# Study Guide: Designing a Binder for a Bacterial HIT Domain-Containing Protein

The target is a HIT domain-containing protein from Bacteria.

Target sequence: MSEDCLFCKFIVRDIEPDVVAESELALAFRDINPQAPTHVLVIPKKHVATAAELGEHPGDLAAVVALAAQVAQDEGLGAGYRLVTNTGADAGQSVFHCHFHLLGGRTMAWPPG

Starting binder, the first reference: NPHYPLSLAEMIRRIIRRAEREKPGMGFVEVVDYMPMGEGLVVILQDRHGRKRPWMALWESAYDEQ

Co-folded model of the target and the binder:
Amino acid sequence: MSEDCLFCKFIVRDIEPDVVAESELALAFRDINPQAPTHVLVIPKKHVATAAELGEHPGDLAAVVALAAQVAQDEGLGAGYRLVTNTGADAGQSVFHCHFHLLGGRTMAWPPG
Amino acid sequence: NPHYPLSLAEMIRRIIRRAEREKPGMGFVEVVDYMPMGEGLVVILQDRHGRKRPWMALWESAYDEQ
């Protein structure tokens, strides 16, 4: 755990987000500035900065994706949803603890950005 | 001539009042930290029991009670 990481503080509940689901290796909580009717962040409990780094840990990556799918089911997103992860400043990453945005509850636009 | 900018204390009170309107009954009493994020700030609010929660303070929202 990194003491200076906001999401690490969420994991240990030093700062308490709106948690919607949790597994052994992953945590899901509502984004504080939602951009869709369902906007949930799903994070590994392992502190890695990016999805590329998370990919070096297949069990943690699988746990994040599985928890996202469970939340999508719980939120009634059977018609579809989008998973987005941002890497680096040009993609808008501002917290360097890997996170996947689960977006749903509306028709999602194309192009993606 | 007199000039009346928002003080830090007034900005903090506005953030707390807005947070309490959006999530009534939380009892927020203090901003204990903040960080820039996109077009606004993530602030860390503490309630009267010492519990800390994240909150988004948009740039325009911090100044909308003039």

All structures and binding outcomes here are computed predictions; none has been measured.

## The three strands facing the target

Problem: Evaluate the effect of Met37Glu, Arg51Pro, Lys52Phe and Pro54Ala, on binder strands 1 and 3, on the affinity of the binder for the target.

Solution: Predicted affinity decreases greatly. In the reference, Met37 touches target Val95, Arg51 lies against target Glu16, Lys52 reaches target Ile15 and pairs backbone to backbone with target Glu16, and Pro54 fills a pocket of target Phe10, Ile15, Pro17 and Ile32. The mutant has no reliable predicted placement. Putting a charge at 37 and removing two at 51 and 52 probably hurts, but the four mutations cannot be separated.

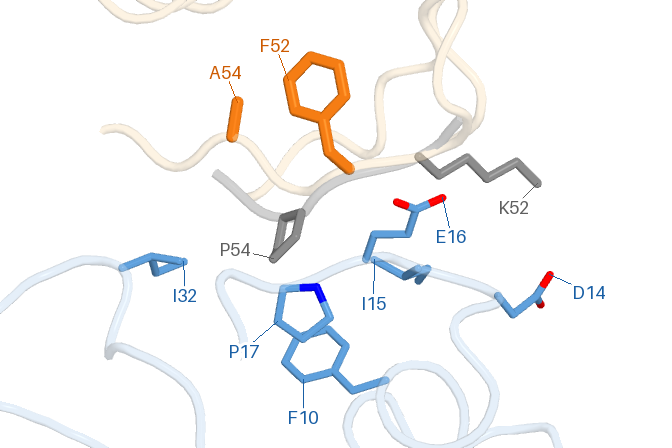
Pro54Ala and Lys52Phe near target Phe10, Asp14, Ile15, Glu16, Pro17 and Ile32, laid onto the earlier pose, with old side chains gray, new ones orange and target residues blue. In every panel, a dashed line is a polar contact in that particular model; a bond that most other predictions lack is treated as absent in the text.

Problem: Would you please tell me where the Met35Leu, Ile44Asn, Leu58Ala mutant, changed once on each binder strand, stands relative to the reference in terms of binding the target?

Solution: Far behind the reference, by prediction. Met35 had covered target Leu6 and Ile44 had covered target Ile15, while Leu58 had no lasting contact. The model no longer docks the mutant with confidence. Polar Asn44 is a plausible culprit, since it would face a greasy target residue, though its companions may contribute.

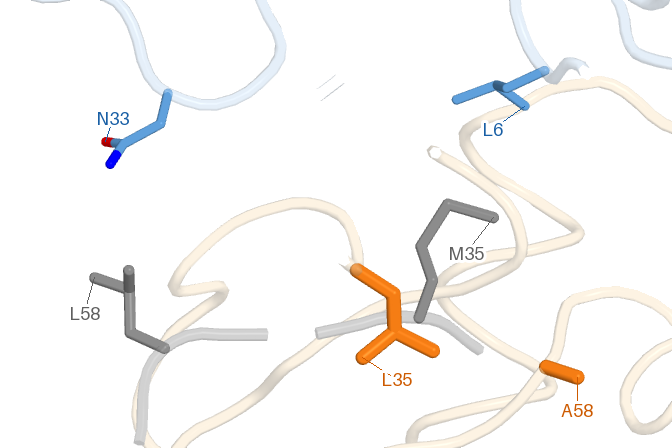
Met35Leu and Leu58Ala, with target Leu6 and Asn33.

Problem: Suppose Met35Leu, Ile44Arg, Arg51Glu and Met56Ile were present. Would this binder become a poorer binder of the target?

Solution: Yes, a much poorer one is predicted. The reference sets Met35 on target Leu6, Ile44 on target Ile15, Arg51 on target Glu16, and Met56 on target Ile32 and Asn33. None of these contacts can be read with confidence in the mutant. Glu51 would bring negative charge towards the negative target Glu16, a likely contributor within a mixed set.

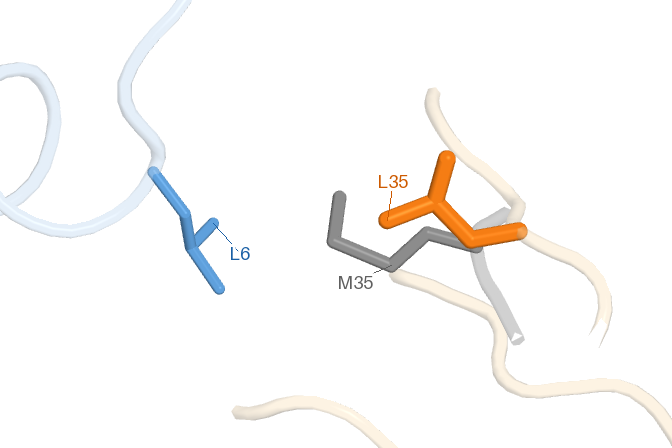
Met35Leu beside target Leu6, with the mutant laid onto the earlier design's pose.

Problem: Evaluate the effect of Val42Leu on strand 2 and Pro54Ile on strand 3 on the affinity of the binder for the target.

Solution: A large decrease in affinity is predicted. Val42 rests on target Ile32, which Pro54 also touches along with target Phe10, Ile15 and Pro17. Both replacements stay hydrophobic, yet the predicted binding mode becomes unreliable. Greasiness alone is apparently not enough here; side-chain size may matter too. Which mutation does more harm is unknown.

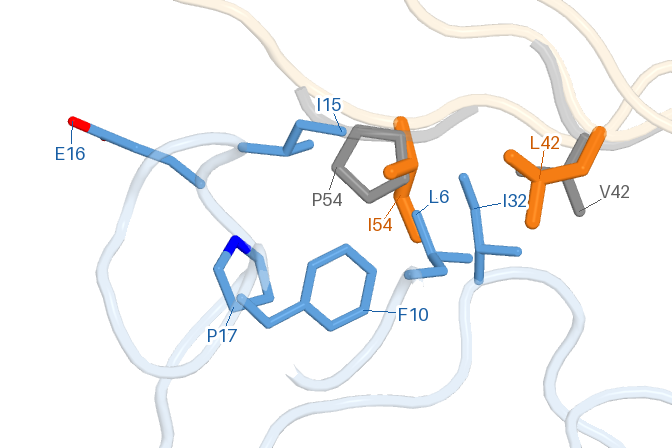
Pro54Ile and Val42Leu, with target Leu6, Phe10, Ile15, Glu16, Pro17 and Ile32.

Problem: Would you please tell me where the Met37Ile, Val42Ile, Lys52Tyr, Leu58Phe mutant stands relative to the reference in terms of binding the target?

Solution: A long way behind it, according to the model. Met37 had met target Val95, Val42 target Ile32, and Lys52 target Ile15 and the backbone of target Glu16; Leu58 had no steady partner. The mutant's pose is too uncertain to show what replaces them. Tyr52 lacks the positive charge of Lys, which may count near acidic target residues, but the set offers no proof.

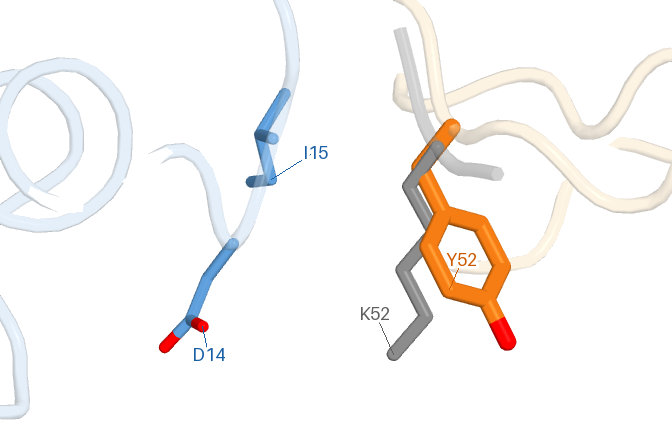
Lys52Tyr near target Asp14 and Ile15.

## The far end of strand 3

Problem: Suppose Ala57Gly were present, late in binder strand 3. Would this binder become a poorer binder of the target?

Solution: No, a better one is predicted. Neither Ala57 nor Gly57 holds a steady contact with the target, so the contacts do not explain the gain. As the only mutation, however, it can take the credit. Gly57 is carried into the reference.

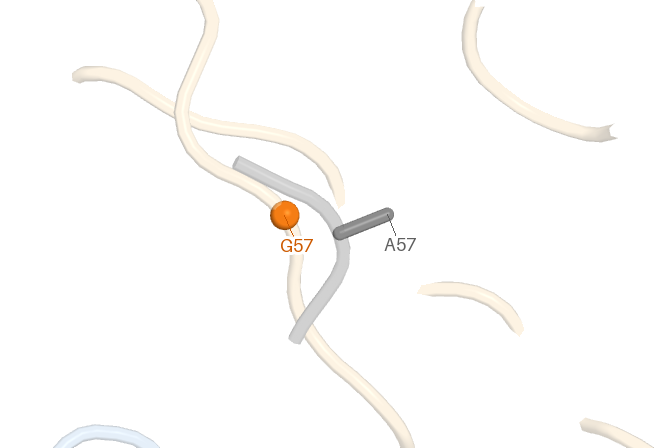
Ala57Gly, with no target residue close enough to be drawn.

Problem: Evaluate the effect of Arg51Asp, Arg53Asn, Pro54Glu and Met56Leu, all on strand 3, on the affinity of the binder for the target.

Solution: Predicted affinity falls sharply. In the reference, Arg51 lies on target Glu16, Arg53 only grazes target Ile15 and Glu16, Pro54 meets target Phe10, Ile15 and Ile32, and Met56 covers target Ile32 and Asn33. The mutant finds no dependable pose. Two new acids, one facing target Glu16 and one a hydrophobic pocket, probably weigh against it.

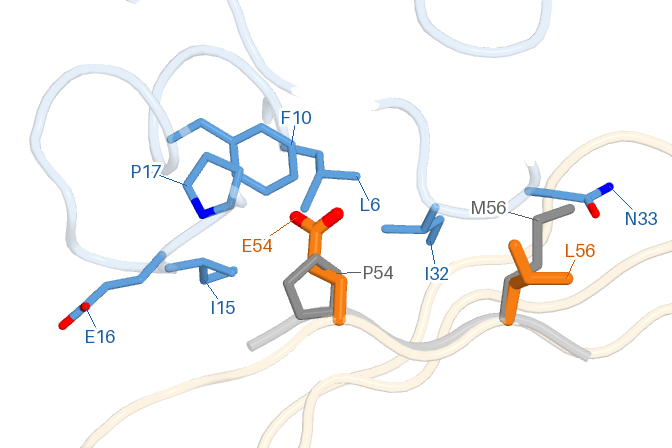
Pro54Glu and Met56Leu, laid onto the earlier pose, near target Leu6, Phe10, Ile15, Glu16, Pro17, Ile32 and Asn33.

Problem: Would you please tell me where the Ile12Gln, Ile16Leu, Met56Phe, Gly57Ala mutant, changed on helix 1 and strand 3, stands relative to the reference in terms of binding the target?

Solution: Behind the reference, by prediction. Met56 had sat firmly on target Ile32 and Asn33; Phe56 keeps only a faint touch on target Ile32, as does Ala57. The helix positions make no steady contact before or after. The weakened hold at 56 may explain the loss, but any of the four mutations could be responsible.

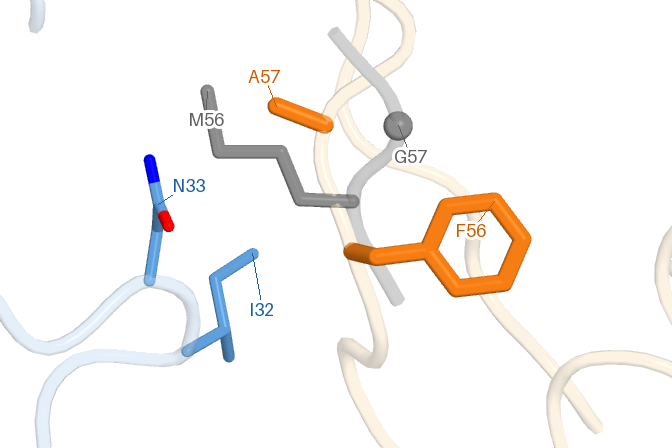
Met56Phe and Gly57Ala beside target Ile32 and Asn33.

Problem: Suppose Asp47Thr, Met56Phe, Gly57Ala and Glu60Pro were present. Would this binder become a poorer binder of the target?

Solution: No, it is predicted to be about as good as before. Phe56 covers target Ile32 and Asn33 just as Met56 did, and the other three positions lack steady target contacts in either version. Phe56 is evidently compatible with this patch, although opposing effects could be cancelling out. The reference stays unchanged.

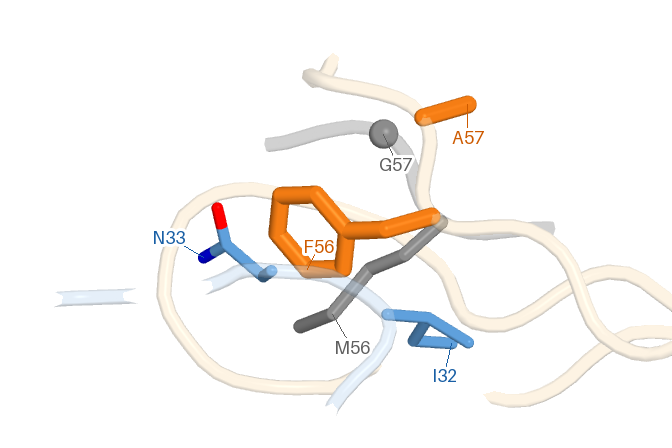
Met56Phe and Gly57Ala, with target Ile32 and Asn33.

Problem: Evaluate the effect of Glu39Asp, in a binder loop, and Met56Phe, on strand 3, on the affinity of the binder for the target.

Solution: Affinity is predicted to increase. Phe56 keeps the contacts of Met56 with target Ile32 and Asn33, while residue 39 touches nothing steadily in either form. The broad aromatic ring may suit target Ile32, but Glu39Asp came along and shares any credit. Both mutations enter the reference, which retains Gly57.

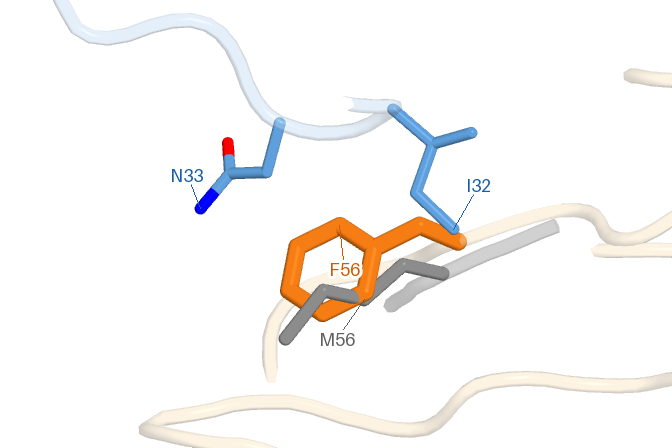
Met56Phe against target Ile32 and Asn33.

## Strand 3 and its supports

Problem: Would you please tell me where the Arg53Lys, Phe56Met mutant stands relative to the reference in terms of binding the target?

Solution: It is predicted to fall behind. Lys53 keeps Arg53's salt bridge to target Glu16 but loses the packing against it, and Met56 covers the same target Ile32 and Asn33 as Phe56. Elsewhere, binder Lys52 loses a salt bridge with target Asp14. Fewer charged contacts may account for the drop, with the share of each mutation unresolved.

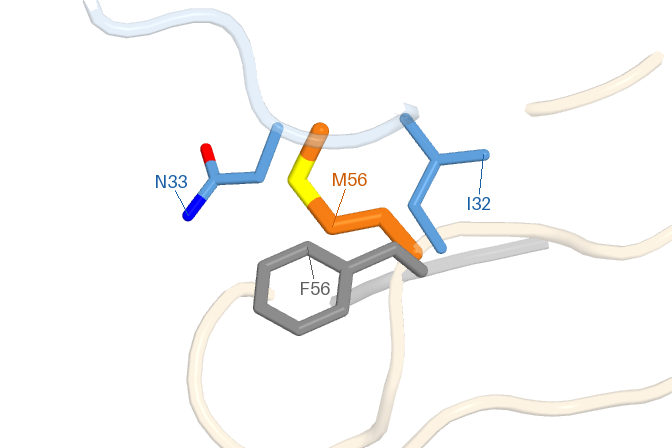
Phe56Met next to target Ile32 and Asn33.

Problem: Suppose Ile16Leu and Glu20Gln on helix 1, Gln46Lys on strand 2 and Trp59Tyr on helix 2 were present. Would this binder become a poorer binder of the target?

Solution: No, a better one, the model predicts. None of the four positions steadily contacts the target before or after. Elsewhere, binder Met37 gains contact with target Ser94, while Lys52 loses its salt bridge with target Asp14. These mixed changes do not clearly explain the gain. All four mutations join the reference.

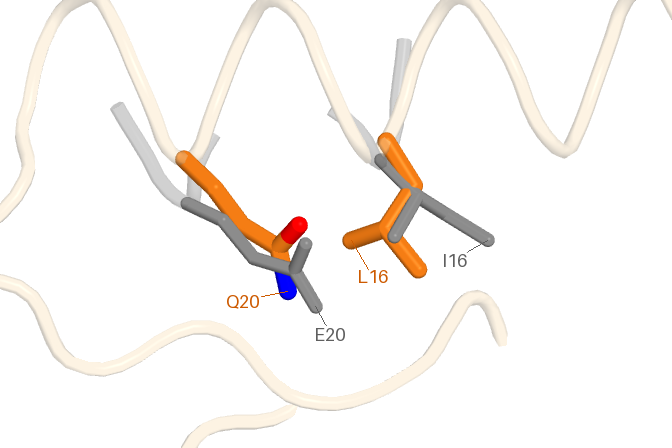
Ile16Leu and Glu20Gln on helix 1, with no target residue close enough to be drawn.

Problem: Evaluate the effect of Met37Gln, Val42Gly, Lys52Phe and Arg53Tyr on the affinity of the binder for the target.

Solution: Predicted affinity drops heavily. The reference has Met37 on target Ser94, Val42 on target Ile32, Lys52 on target Ile15 and paired with the backbone of target Glu16, and Arg53 against that same Glu16. No trustworthy pose survives. Two positive charges vanish near an acidic residue and Gly42 has no side chain to cover target Ile32, so several losses probably combine.

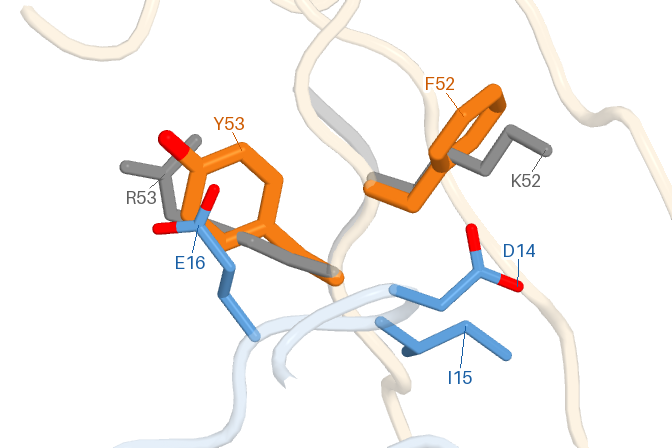
Lys52Phe and Arg53Tyr, laid onto the earlier pose, near target Asp14, Ile15 and Glu16.

Problem: Would you please tell me where the Lys52His, Arg53His, Phe56Ile mutant, changed only on strand 3, stands relative to the reference in terms of binding the target?

Solution: Far behind, in the prediction. Lys52 and Arg53 had both engaged target Glu16, Lys52 also touching target Ile15, and Phe56 had covered target Ile32 and Asn33. The mutant's placement is unreliable. His is usually mostly neutral near neutral pH, so weaker attraction to Glu16 is a reasonable suspicion; losing the aromatic ring at 56 may add to it.

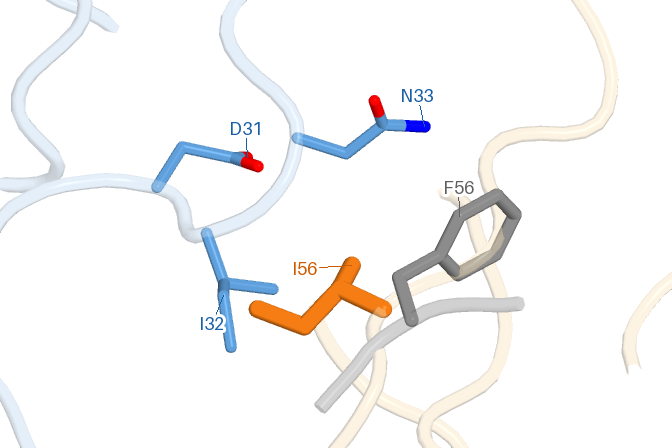
Phe56Ile, with target Asp31, Ile32 and Asn33.

Problem: Suppose Met37Gln on strand 1 and Pro54Arg on strand 3 were present. Would this binder become a poorer binder of the target?

Solution: Yes, a far poorer one is expected. Met37 had touched target Ser94, and Pro54 had nestled among target Phe10, Ile15, Pro17 and Ile32. The model cannot place the mutant securely. A large, charged Arg is a poor match for that mostly hydrophobic pocket, a likely reason, though Met37Gln is not cleared.

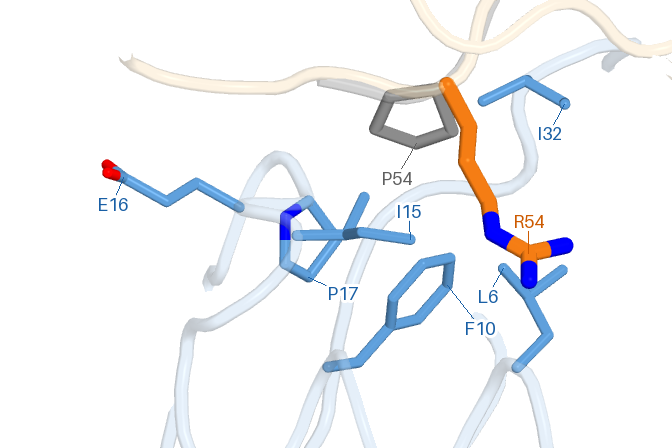
Pro54Arg, laid onto the earlier pose, near target Leu6, Phe10, Ile15, Glu16, Pro17 and Ile32.

## Strands 1 and 3 around target Glu16 and Ser94

Problem: Evaluate the effect of Met35Phe, Met37Leu, Arg53Glu and Phe56His on the affinity of the binder for the target.

Solution: A large loss of affinity is predicted, although many contacts persist. Phe35 still covers target Leu6, Leu37 touches target Ser94 and also Val95, and His56 stays on target Ile32 and Asn33. Binder Lys52 even gains a salt bridge with target Asp14. But Glu53 merely skims target Ile15 and Glu16, and Pro54 loses target Pro17. Like charges at Glu53 and target Glu16 probably repel.

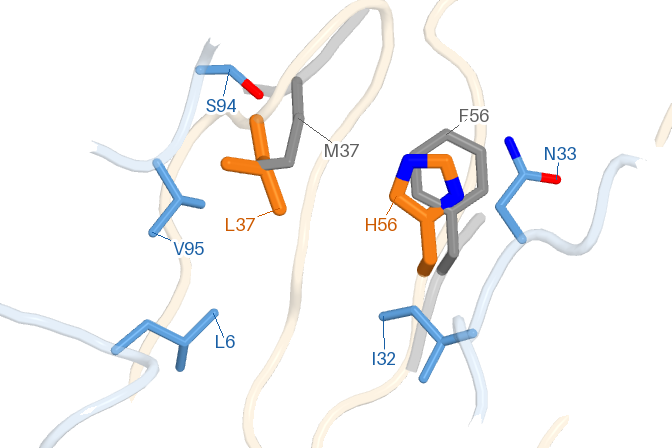
Phe56His and Met37Leu, with target Leu6, Ile32, Asn33, Ser94 and Val95.

Problem: Would you please tell me where the Val42Thr, Arg51Glu, Lys52Arg mutant stands relative to the reference in terms of binding the target?

Solution: Far behind it, by prediction. Val42 had covered target Ile32, Arg51 target Glu16, and Lys52 target Ile15 with a backbone pairing to Glu16. No convincing pose remains. Lys52Arg preserves positive charge, so the reversal at 51 is the likelier problem, with the more polar Thr42 another candidate.

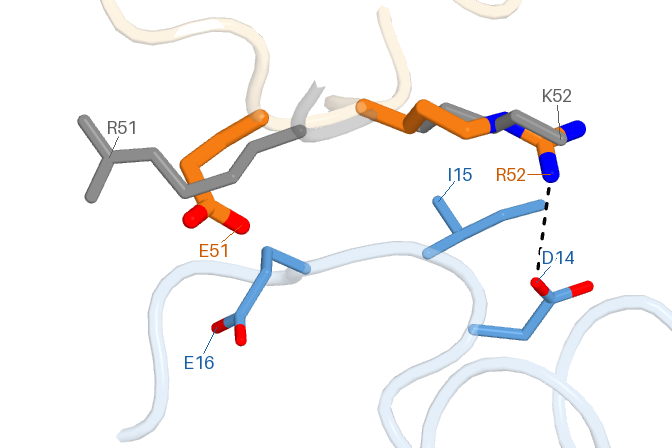
Lys52Arg and Arg51Glu near target Asp14, Ile15 and Glu16.

Problem: Suppose Pro54Tyr and Phe56Ile, both on strand 3, were present. Would this binder become a poorer binder of the target?

Solution: Yes, much poorer, the model predicts. Pro54 had contacted target Phe10, Ile15, Pro17 and Ile32, and Phe56 target Ile32 and Asn33. The mutant lacks a dependable pose. Tyr is much bulkier than Pro and may not fit the same space, but the two mutations cannot be judged apart.

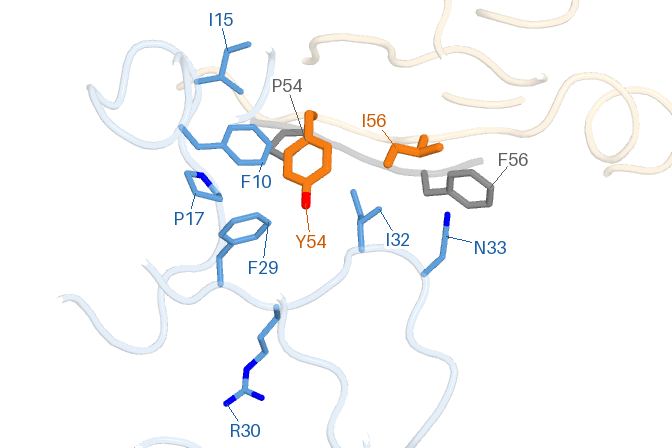
Pro54Tyr and Phe56Ile, with target Phe10, Ile15, Pro17, Phe29, Arg30, Ile32 and Asn33.

Problem: Evaluate the effect of Asp47Asn on strand 2, and Arg53Lys and Leu58Ser on strand 3, on the affinity of the binder for the target.

Solution: Predicted affinity increases. Lys53 forms a salt bridge with target Glu16 in place of Arg53's packing, and binder Arg51 gains a salt bridge to the same residue. Positions 47 and 58 have no steady target contact in either version. Stronger charge pairing may help, though the three mutations share the credit. All three are carried forward.

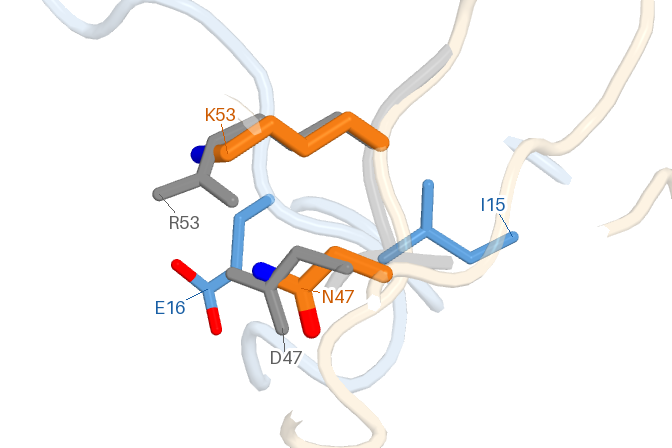
Arg53Lys and Asp47Asn, with target Ile15 and Glu16.

## The complete interface

This last reference is the best design overall, predicted to bind far better than the starting binder.

Final binder: NPHYPLSLAEMIRRILRRAQREKPGMGFVEVVDYMPMGDGLVVILKNRHGRKKPWFGSYESAYDEQ

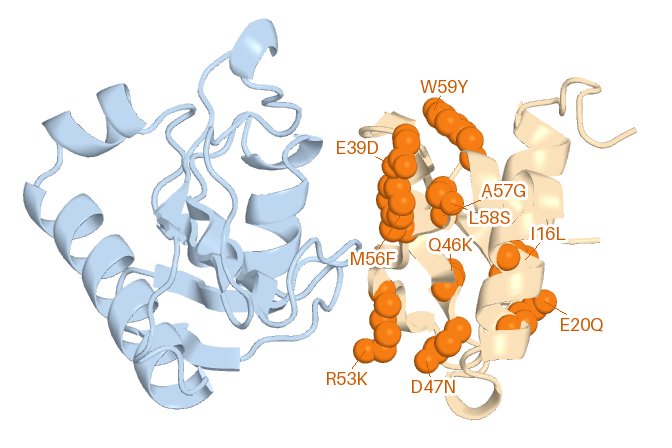
The whole final complex, with the target pale blue, the binder pale orange and side chains that differ from the start shown as orange spheres.

The predictions favor a hydrophobic surface edged with positive charge. Binder Met35, Met37, Val42 and Ile44 cover target Leu6, Ser94, Ile32 and Ile15; every replacement tried there came in a group that did much worse. Pro54 deserves the most caution: small, branched, aromatic and charged substitutes all accompanied large losses, though never alone. At 56, a Phe covering target Ile32 and Asn33 is favored, while Ile, Leu and His appeared only in failing groups.

Around target Glu16, the predictions favor Arg51, Lys52 and Lys53, and advise against acids at 51 and 53. Lys53 appeared in both a weaker and a stronger mutant, so its value depends on its companions. Gly57 is the one gain pinned to a single mutation, for reasons the contacts do not show. Positions away from the target can matter too, but their individual effects remain unresolved.